A tyrosine in a surface loop is the only aromatic residue in an otherwise largely polar site on the target, an RNase H type-1 domain-containing protein from the Terrabacteria group. The binder is a helical miniprotein of 93 residues. All complexes described here are computed models, and the binding outcomes are predictions drawn from them, not measurements.

Target sequence: MMGNPRLVCHVDGGARGNPGPAAIGVVFYDETAFAHSLPDGEPPTFLLSWGARIGRATNNVAEYHAVLAALDRAIEMGAKELIVRSDSELLVRQMNGQYRVKQAHLQALHQRVRNLAGRLGNVTFEHIPRSANREADRLVNAALDLVPPEAR

Starting binder sequence: MSEKEKRVERLINRLGDRVEIALQAEGIDATEEEEEEFEKLAESLNGLSPEEALKALEKAKEELKKRKPGKVIDAYIDTLQSTIEAIRRILSQ

The predicted pose of the binder on its target:
């Protein structure tokens, strides 16, 4: 019935310009890898990770799209509990109801996140420093650093 | 883009986030006009070199200092100042 009932993911989104070409990065970990990896000096084991361009967007739109992508994938993986970690303090506080979402286009994305989180049922949003989000940040930059040779 | 340029761009792209955090942490609401003013400032930084962004940020800070003091204006000034300092640290490396 359950394969990985609890998952942890790190998300990042970014743009070159604001707005500009934008991308997301998502990394999934087994929660036990985070809880038990540090005493032995082993890095956490990635279960799944990817980066993707999302077209032109603002930085905040990209951050929200990274969360949407993580939630969609966690539902597809059959997760019963998910911790979503982001280095965007604003996004995390907005998700937790501490800060308002003022812009209409972000309100729409925020509602989509809440809807997907409700389908999963048990989602927690946590803020982490950027130094703890290096792999998600790397995936964003890798996706943005690709220059198609046919761009002429 | 160089690593320094990427670091500065990320800092500039999150300028609006830092101001919003500062205001909401204090329970302060900017008026629609104040929000639009800061948003236009942030957009004006898009595509500028780090040196051009520094000049634009310094100019904006000095213009805000001429305004009647208030919690929103003070938060804008503080945010611009901390951004200027962060960019200078990056460029000095």

The binder's first helix lies across the site. Its early turns meet the target's A15–P19 segment and the acidic residues D12, D87 and D137, while its later turns reach target L90, the tyrosine Y99 and the basic pair R100 and K102. Each variant is compared with the parent sequence, meaning the best design up to that point.

## Variant 1: I21V

Binder I21, in the first helix, rests against target E89, L90 and Y99. Shortening it to valine is expected to enhance affinity, and I21V enters the parent sequence. Valine keeps the same neighbors, and binder M1 now meets target R16. The smaller branched side chain may fit this patch more easily, although the contacts do not establish why.

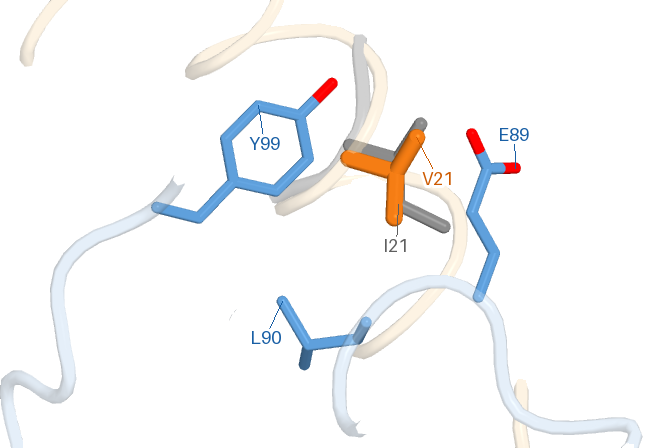
I21V beside target E89, L90 and Y99, with the old side chain in gray, the new one in orange and target residues in blue. Here and below, any dashes link polar atoms that lie close in one sampled model; a bond that most other predictions lack is treated as absent in the text.

## Variant 2: Q24V

One turn further along, binder Q24 lies against target Y99 and R100 and hydrogen bonds to the R100 backbone. With valine here the design is predicted to bind far worse, and the parent sequence stands. No reliable bound arrangement emerges, so the new contacts are unknown. Valine presumably lacks both the reach and the hydrogen-bond donor that glutamine supplies.

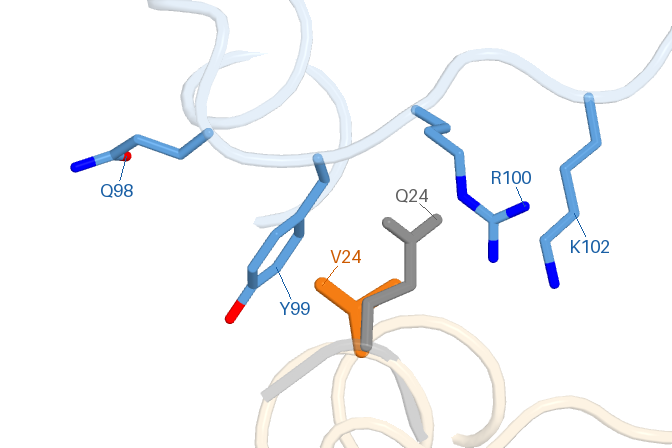
Q24V, superimposed on the parent's pose, with target Q98, Y99, R100 and K102.

## Variant 3: E9Q/D29Y

Binder E9 leans on target R16, pairs with its charge and hydrogen bonds to the G17 backbone; D29, in a binder loop, forms a salt bridge with target R100. The double replacement comes out far behind in the prediction. Q9 and Y29 still touch their respective arginines, but the salt bridges and the G17 bond disappear. Lost charge pairing is a likely cause, with neither replacement's share resolved.

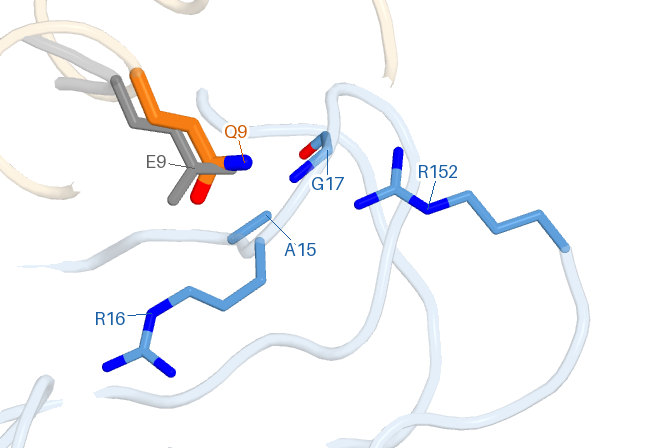
E9Q with target A15, R16, G17 and R152.

## Variant 4: Q24E

Glutamate preserves the shape of binder Q24 but changes the amide that bonds to the backbone of target R100. The replacement is computed to be unfavorable. E24 stays against Y99 and forms a salt bridge with R100, yet the backbone bond is gone and binder E20 parts from target K102. A carboxylate cannot donate a hydrogen bond, and the added attraction apparently fails to cover these losses.

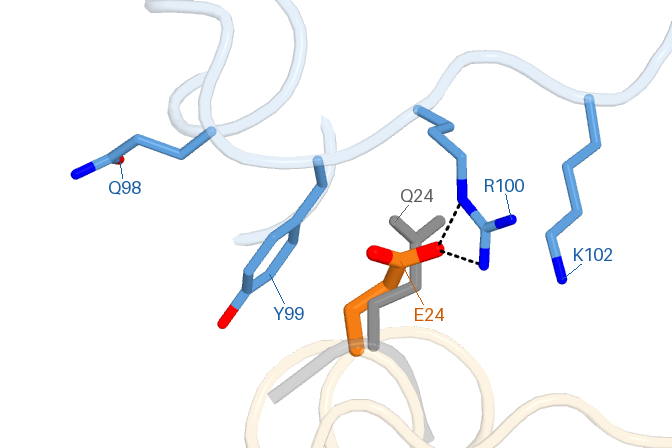
Q24E among target Q98, Y99, R100 and K102.

## Variant 5: E9A

Alanine removes the carboxylate through which binder E9 engages target R16 and G17. This is expected to reduce affinity, and it is not adopted. A9 makes no lasting contact, binder M1 leaves R16, and binder N13 loses its hold on target G17 and N59. In this parent sequence, the glutamate seems to steady the neighboring turns of the helix against the target.

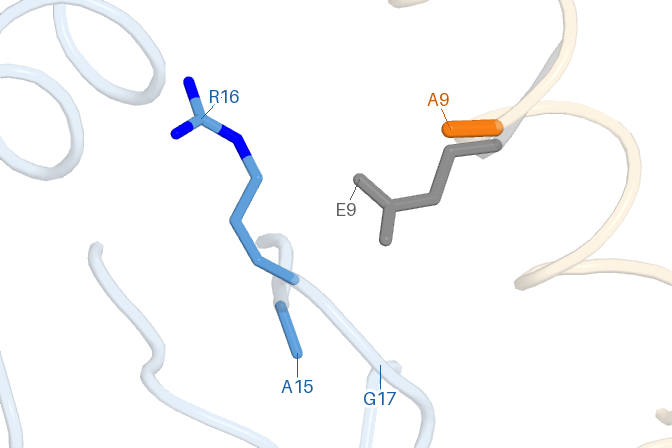
E9A facing target A15, R16 and G17.

## Variant 6: E9A/V21I

The same truncation of binder E9, the partner of target R16 and G17, is combined with a return to isoleucine at position 21, beside target E89, L90 and Y99. The pair is predicted to bind worse. I21 retains the contacts of valine, while A9 and M1 of the binder are detached from R16. The result agrees with the separate comparisons at each position.

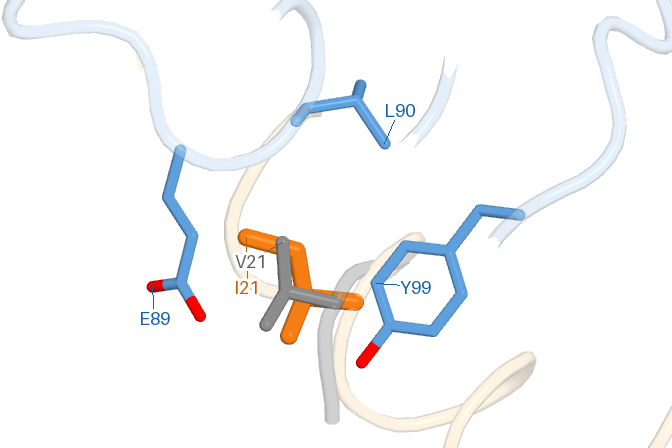
V21I against target E89, L90 and Y99.

## Variant 7: R7M

Binder R7, in the first helix, sits near another positive side chain, target R130. Methionine is predicted to be tolerated, without clear gain, so R7 stays. M7 only grazes R130. Since removing the charge changes so little, any repulsion between these flexible side chains is probably minor.

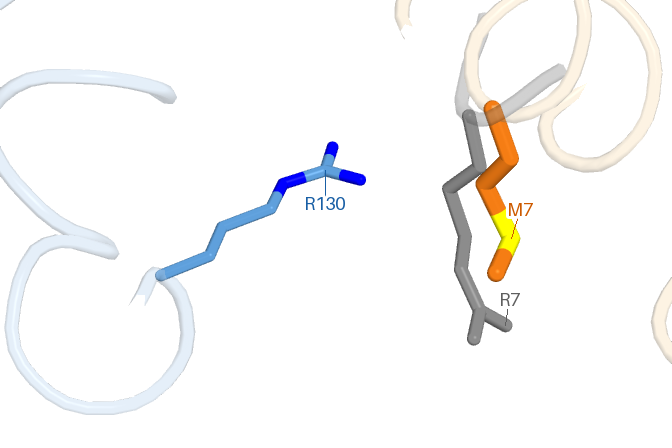
R7M near target R130.

## Variant 8: E9S/E35R

Two binder acids are replaced: E9, which engages target R16 and G17, and E35 in the second helix, which pairs with target K102. The combination is predicted to be severely damaging. S9 finds no stable partner, and R35 brings a positive charge against K102. Binder E20 also loses K102, and N13 loses its bond to target G17. Weakening at both ends of the interface could explain the size of the drop.

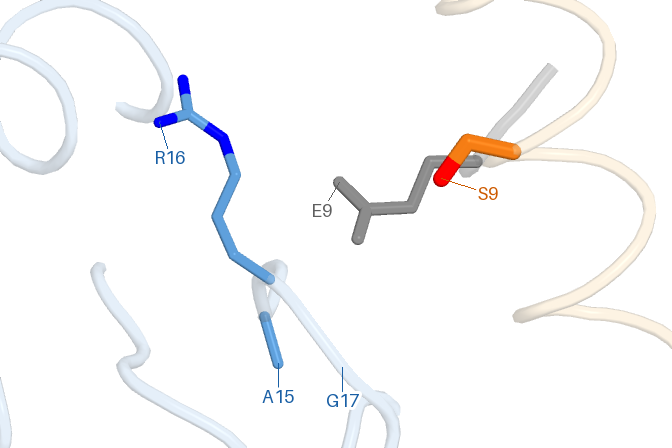
E9S with target A15, R16 and G17.

## Variant 9: R10E

Binder R10 extends from the first helix to form salt bridges with target D12, D87 and D137, while lying against R130. Reversing its charge leaves the variant behind in the prediction. E10 pairs with R130, but gives up the acidic partners and sits close to the negative D137. The acidic cluster appears to matter more here than the neighboring arginine.

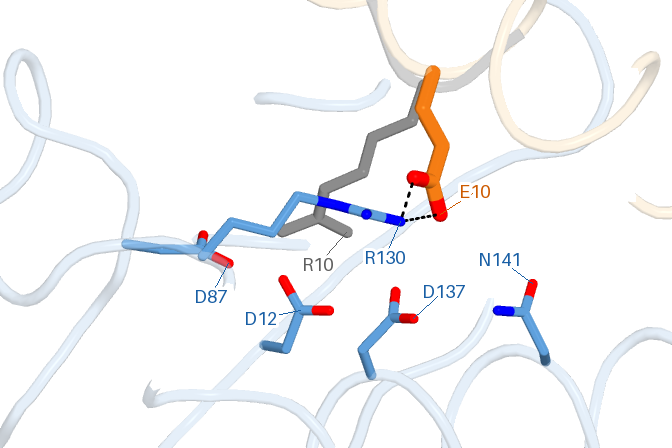
R10E among target D12, D87, R130, D137 and N141.

## Variant 10: N46E

N46, in the binder loop after the second helix, hydrogen bonds to the backbone of target N18. Glutamate is expected to reduce affinity sharply. E46 merely brushes target G17 and N18, binder M1 and E9 no longer rest on R16, and E9 loses its bond to G17. A short amide probably suits this exposed backbone better than a longer, charged acceptor, and may help seat the first helix.

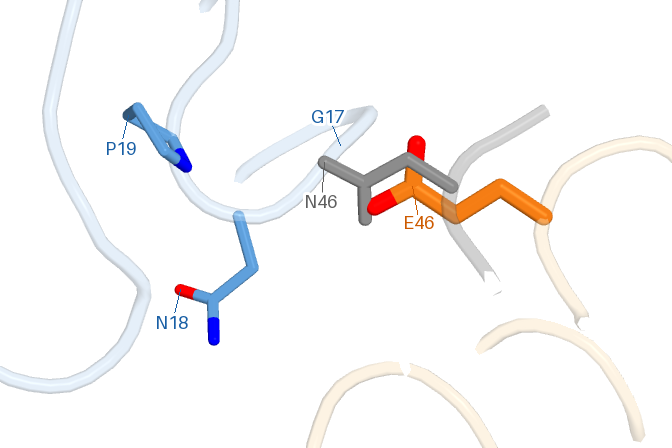
N46E beside target G17, N18 and P19.

## Variant 11: N13G

Binder N13, midway along the first helix, hydrogen bonds to the backbone of target A15 and G17 and contacts N18 and N59. Removing its side chain is predicted to be advantageous, and N13G is carried forward. The glycine touches these residues only lightly. However, binder K6 and R10 now rest on target R16, and E9 gains a main-chain bond to the G17 backbone while losing its salt bridge to R16. Glycine, though usually costly in a helix, plausibly lets the two backbones approach more closely.

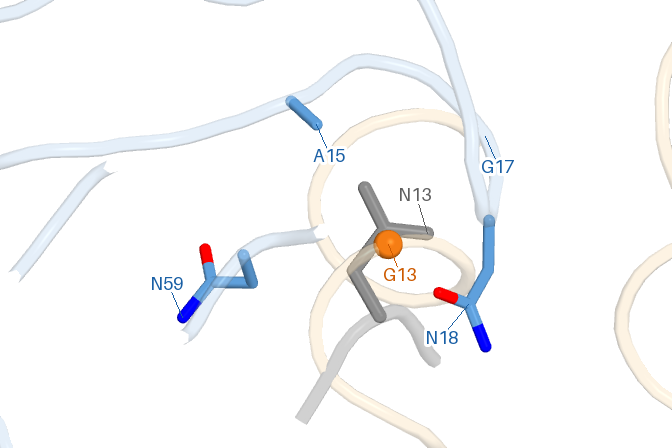
N13G with target A15, G17, N18 and N59.

## Variant 12: E9A/E35D

In the new parent sequence, binder E9 lies on target R16 and bonds to G17 through its main chain, while binder E35 scarcely reaches target K102. Shortening both comes out ahead in the prediction, and both replacements are kept. A9 preserves the contacts of E9, and D35 forms a salt bridge with K102.

Neither replacement can be credited alone. The contrast with variant 5 nevertheless suggests that once binder position 13 is glycine, position 9 holds the target through its backbone and no longer needs a carboxylate.

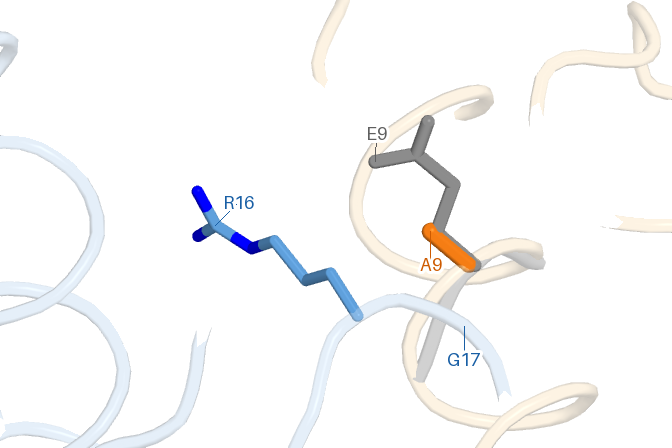
E9A alongside target R16 and G17.

## Variant 13: G13L

Leucine adds bulk where binder G13 skims target A15, G17, N18 and N59. This is computed to be strongly unfavorable, and glycine remains. L13 presses against N18 and N59, and the binder shifts. Its R10 and R14 gain salt bridges to target D87 and D12, respectively, but K6 loses target R16 and D145. The side chain seems to wedge the helix out of its close fit.

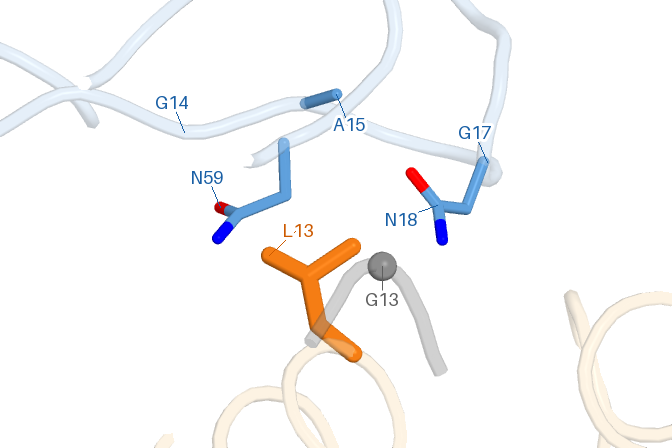
Binder G13L with target G14, A15, G17, N18 and N59.

## Variant 14: E26G/R67Q

Neither binder E26, late in the first helix, nor R67, in a loop, has a persistent partner on the target. Replacing both leaves predicted binding essentially unchanged, and the parent sequence is retained. G26 and Q67 likewise stay clear of the target, which probably accounts for the neutral result.

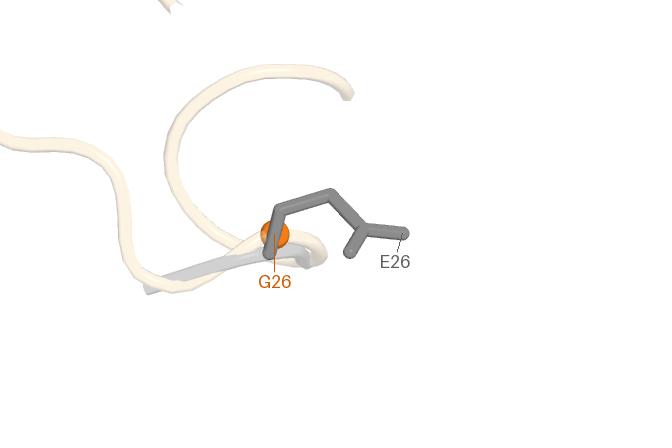
E26G, with no target residue near enough to be drawn.

## Variant 15: R10H/D29Q

Binder R10 now pairs with target D12 and D137, hydrogen bonds to N141 and lies against R16, while binder D29 pairs with target R100. With both replaced, the design is predicted to bind much worse. H10 touches R130 and Q29 touches R100, without salt bridges. Binder K6 and A9 also slip off R16, and the main-chain bond from A9 to G17 is lost. Removing the complementary charges is a plausible cause, though the two effects cannot be separated.

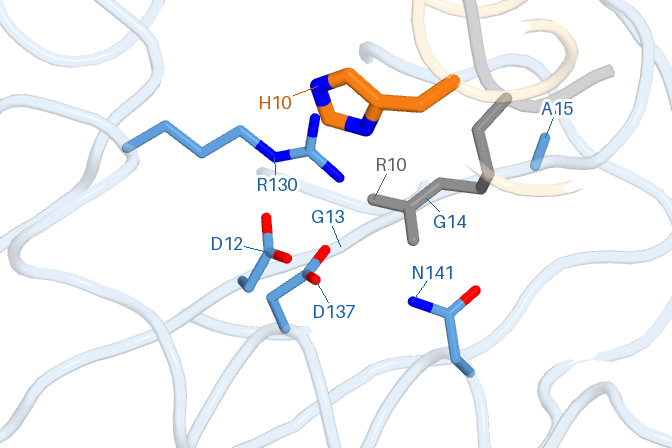
R10H with target D12, G13, G14, A15, R130, D137 and N141.

## Variant 16: Q24A

Alanine trims binder Q24, which spans target Y99 and R100 and bonds to the latter's backbone. The replacement is predicted to be damaging. A24 still meets Y99 but not R100; in addition, binder V21 loses Y99 and E20 loses target K102. Taken with the valine and glutamate variants, this suggests that a long, neutral hydrogen-bond donor keeps this end of the helix aligned with the target loop.

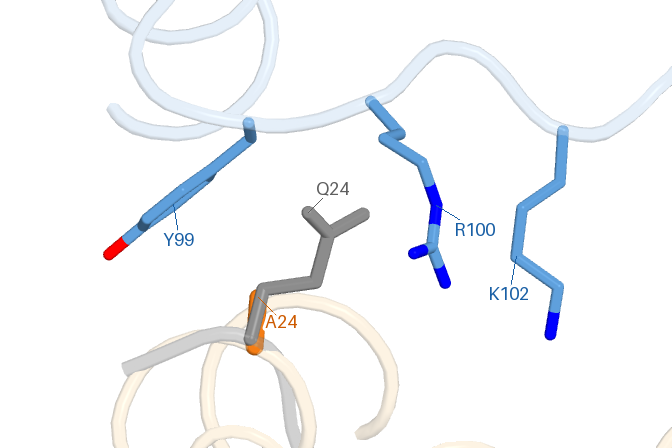
Q24A beside target Y99, R100 and K102.

## Variant 17: D35S

Serine removes the charge that pairs binder D35 with target K102. The variant comes out about level in the prediction, so D35 is retained. S35 has no regular contact with the target, but binder D29 takes up a salt bridge with K102 and Q24 also touches it. These neighbors may compensate, making the D35 bridge dispensable.

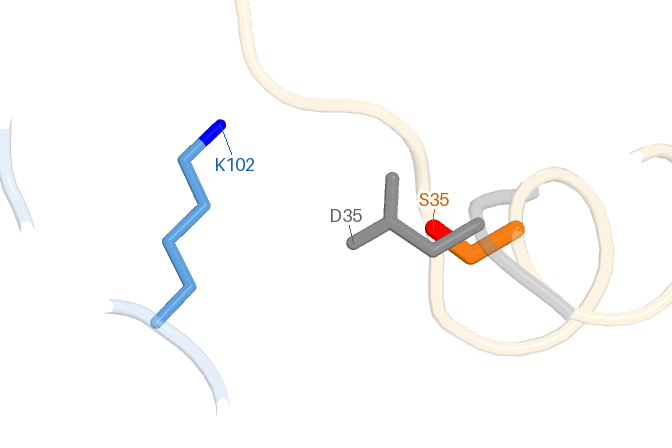
D35S near target K102.

## Variant 18: R10N

Asparagine puts a short, neutral group in place of binder R10, which contacts target D12, R16, D137 and N141. Affinity is expected to fall, and the arginine stays. N10 keeps only the hydrogen bond to N141. As with glutamate and histidine, the loss is consistent with a need for a long, positive side chain that reaches the acidic cluster.

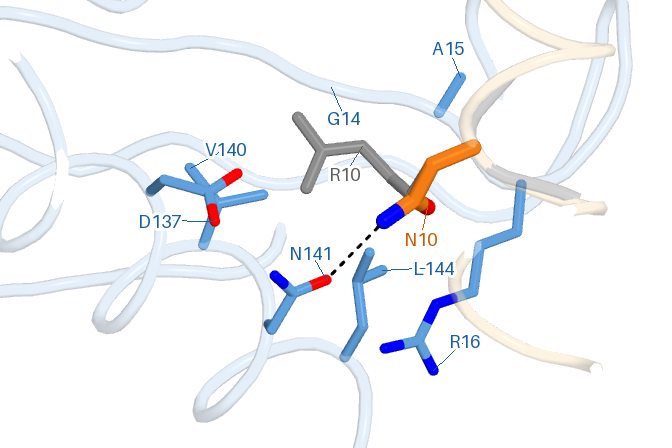
R10N with target G14, A15, R16, D137, V140, N141 and L144.

## The resulting design and the target's preferences

The best design overall is variant 12, which carries E9A/N13G/I21V/E35D relative to the start. It is predicted to bind far better than the starting design, and its interface is modeled with confidence.

Final binder sequence: MSEKEKRVARLIGRLGDRVEVALQAEGIDATEEEDEEFEKLAESLNGLSPEEALKALEKAKEELKKRKPGKVIDAYIDTLQSTIEAIRRILSQ

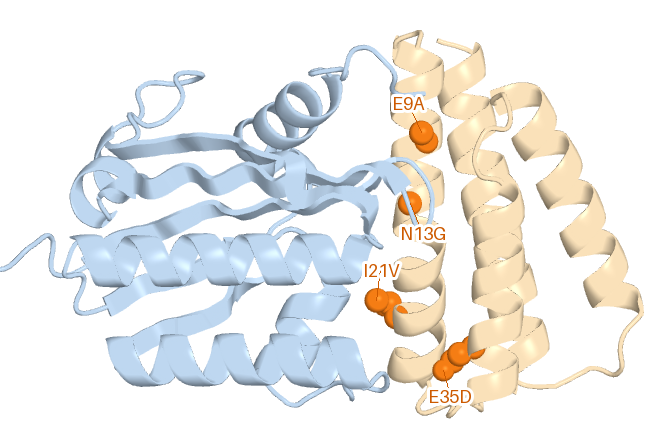
The whole final complex, with the target in pale blue, the binder in pale orange and side chains that differ from the start as orange spheres.

The predictions favor a helix that lies close against the target's A15–N18 backbone, with glycine at binder position 13. Alanine at position 9 is accommodated in that setting, whereas glutamate is preferred there while N13 remains. Binder position 10 calls for arginine to reach target D12 and D137. The amides Q24 and N46 are favored as partners for the target backbone at R100 and N18, and a compact valine at position 21 suits the patch around target L90 and Y99.

Binder acids E20, D29 and D35 complement target R100 and K102, although D35 can give way to serine and D29 is replaced only alongside other residues. Binder K6, R14 and D17 in the first helix, and E39, A42 and E43 in the second, also line the modeled interface, but their importance is untested. Positions 7, 26 and 67 appear indifferent to the replacements tried.

The predictions argue against bulk at binder position 13, a neutral or negative residue at 10, an acid in place of the amide at 24 or 46, and a short hydrophobic side chain at 24. Less certainly, they also disfavor removing the charge at 29 or placing a positive charge beside target K102.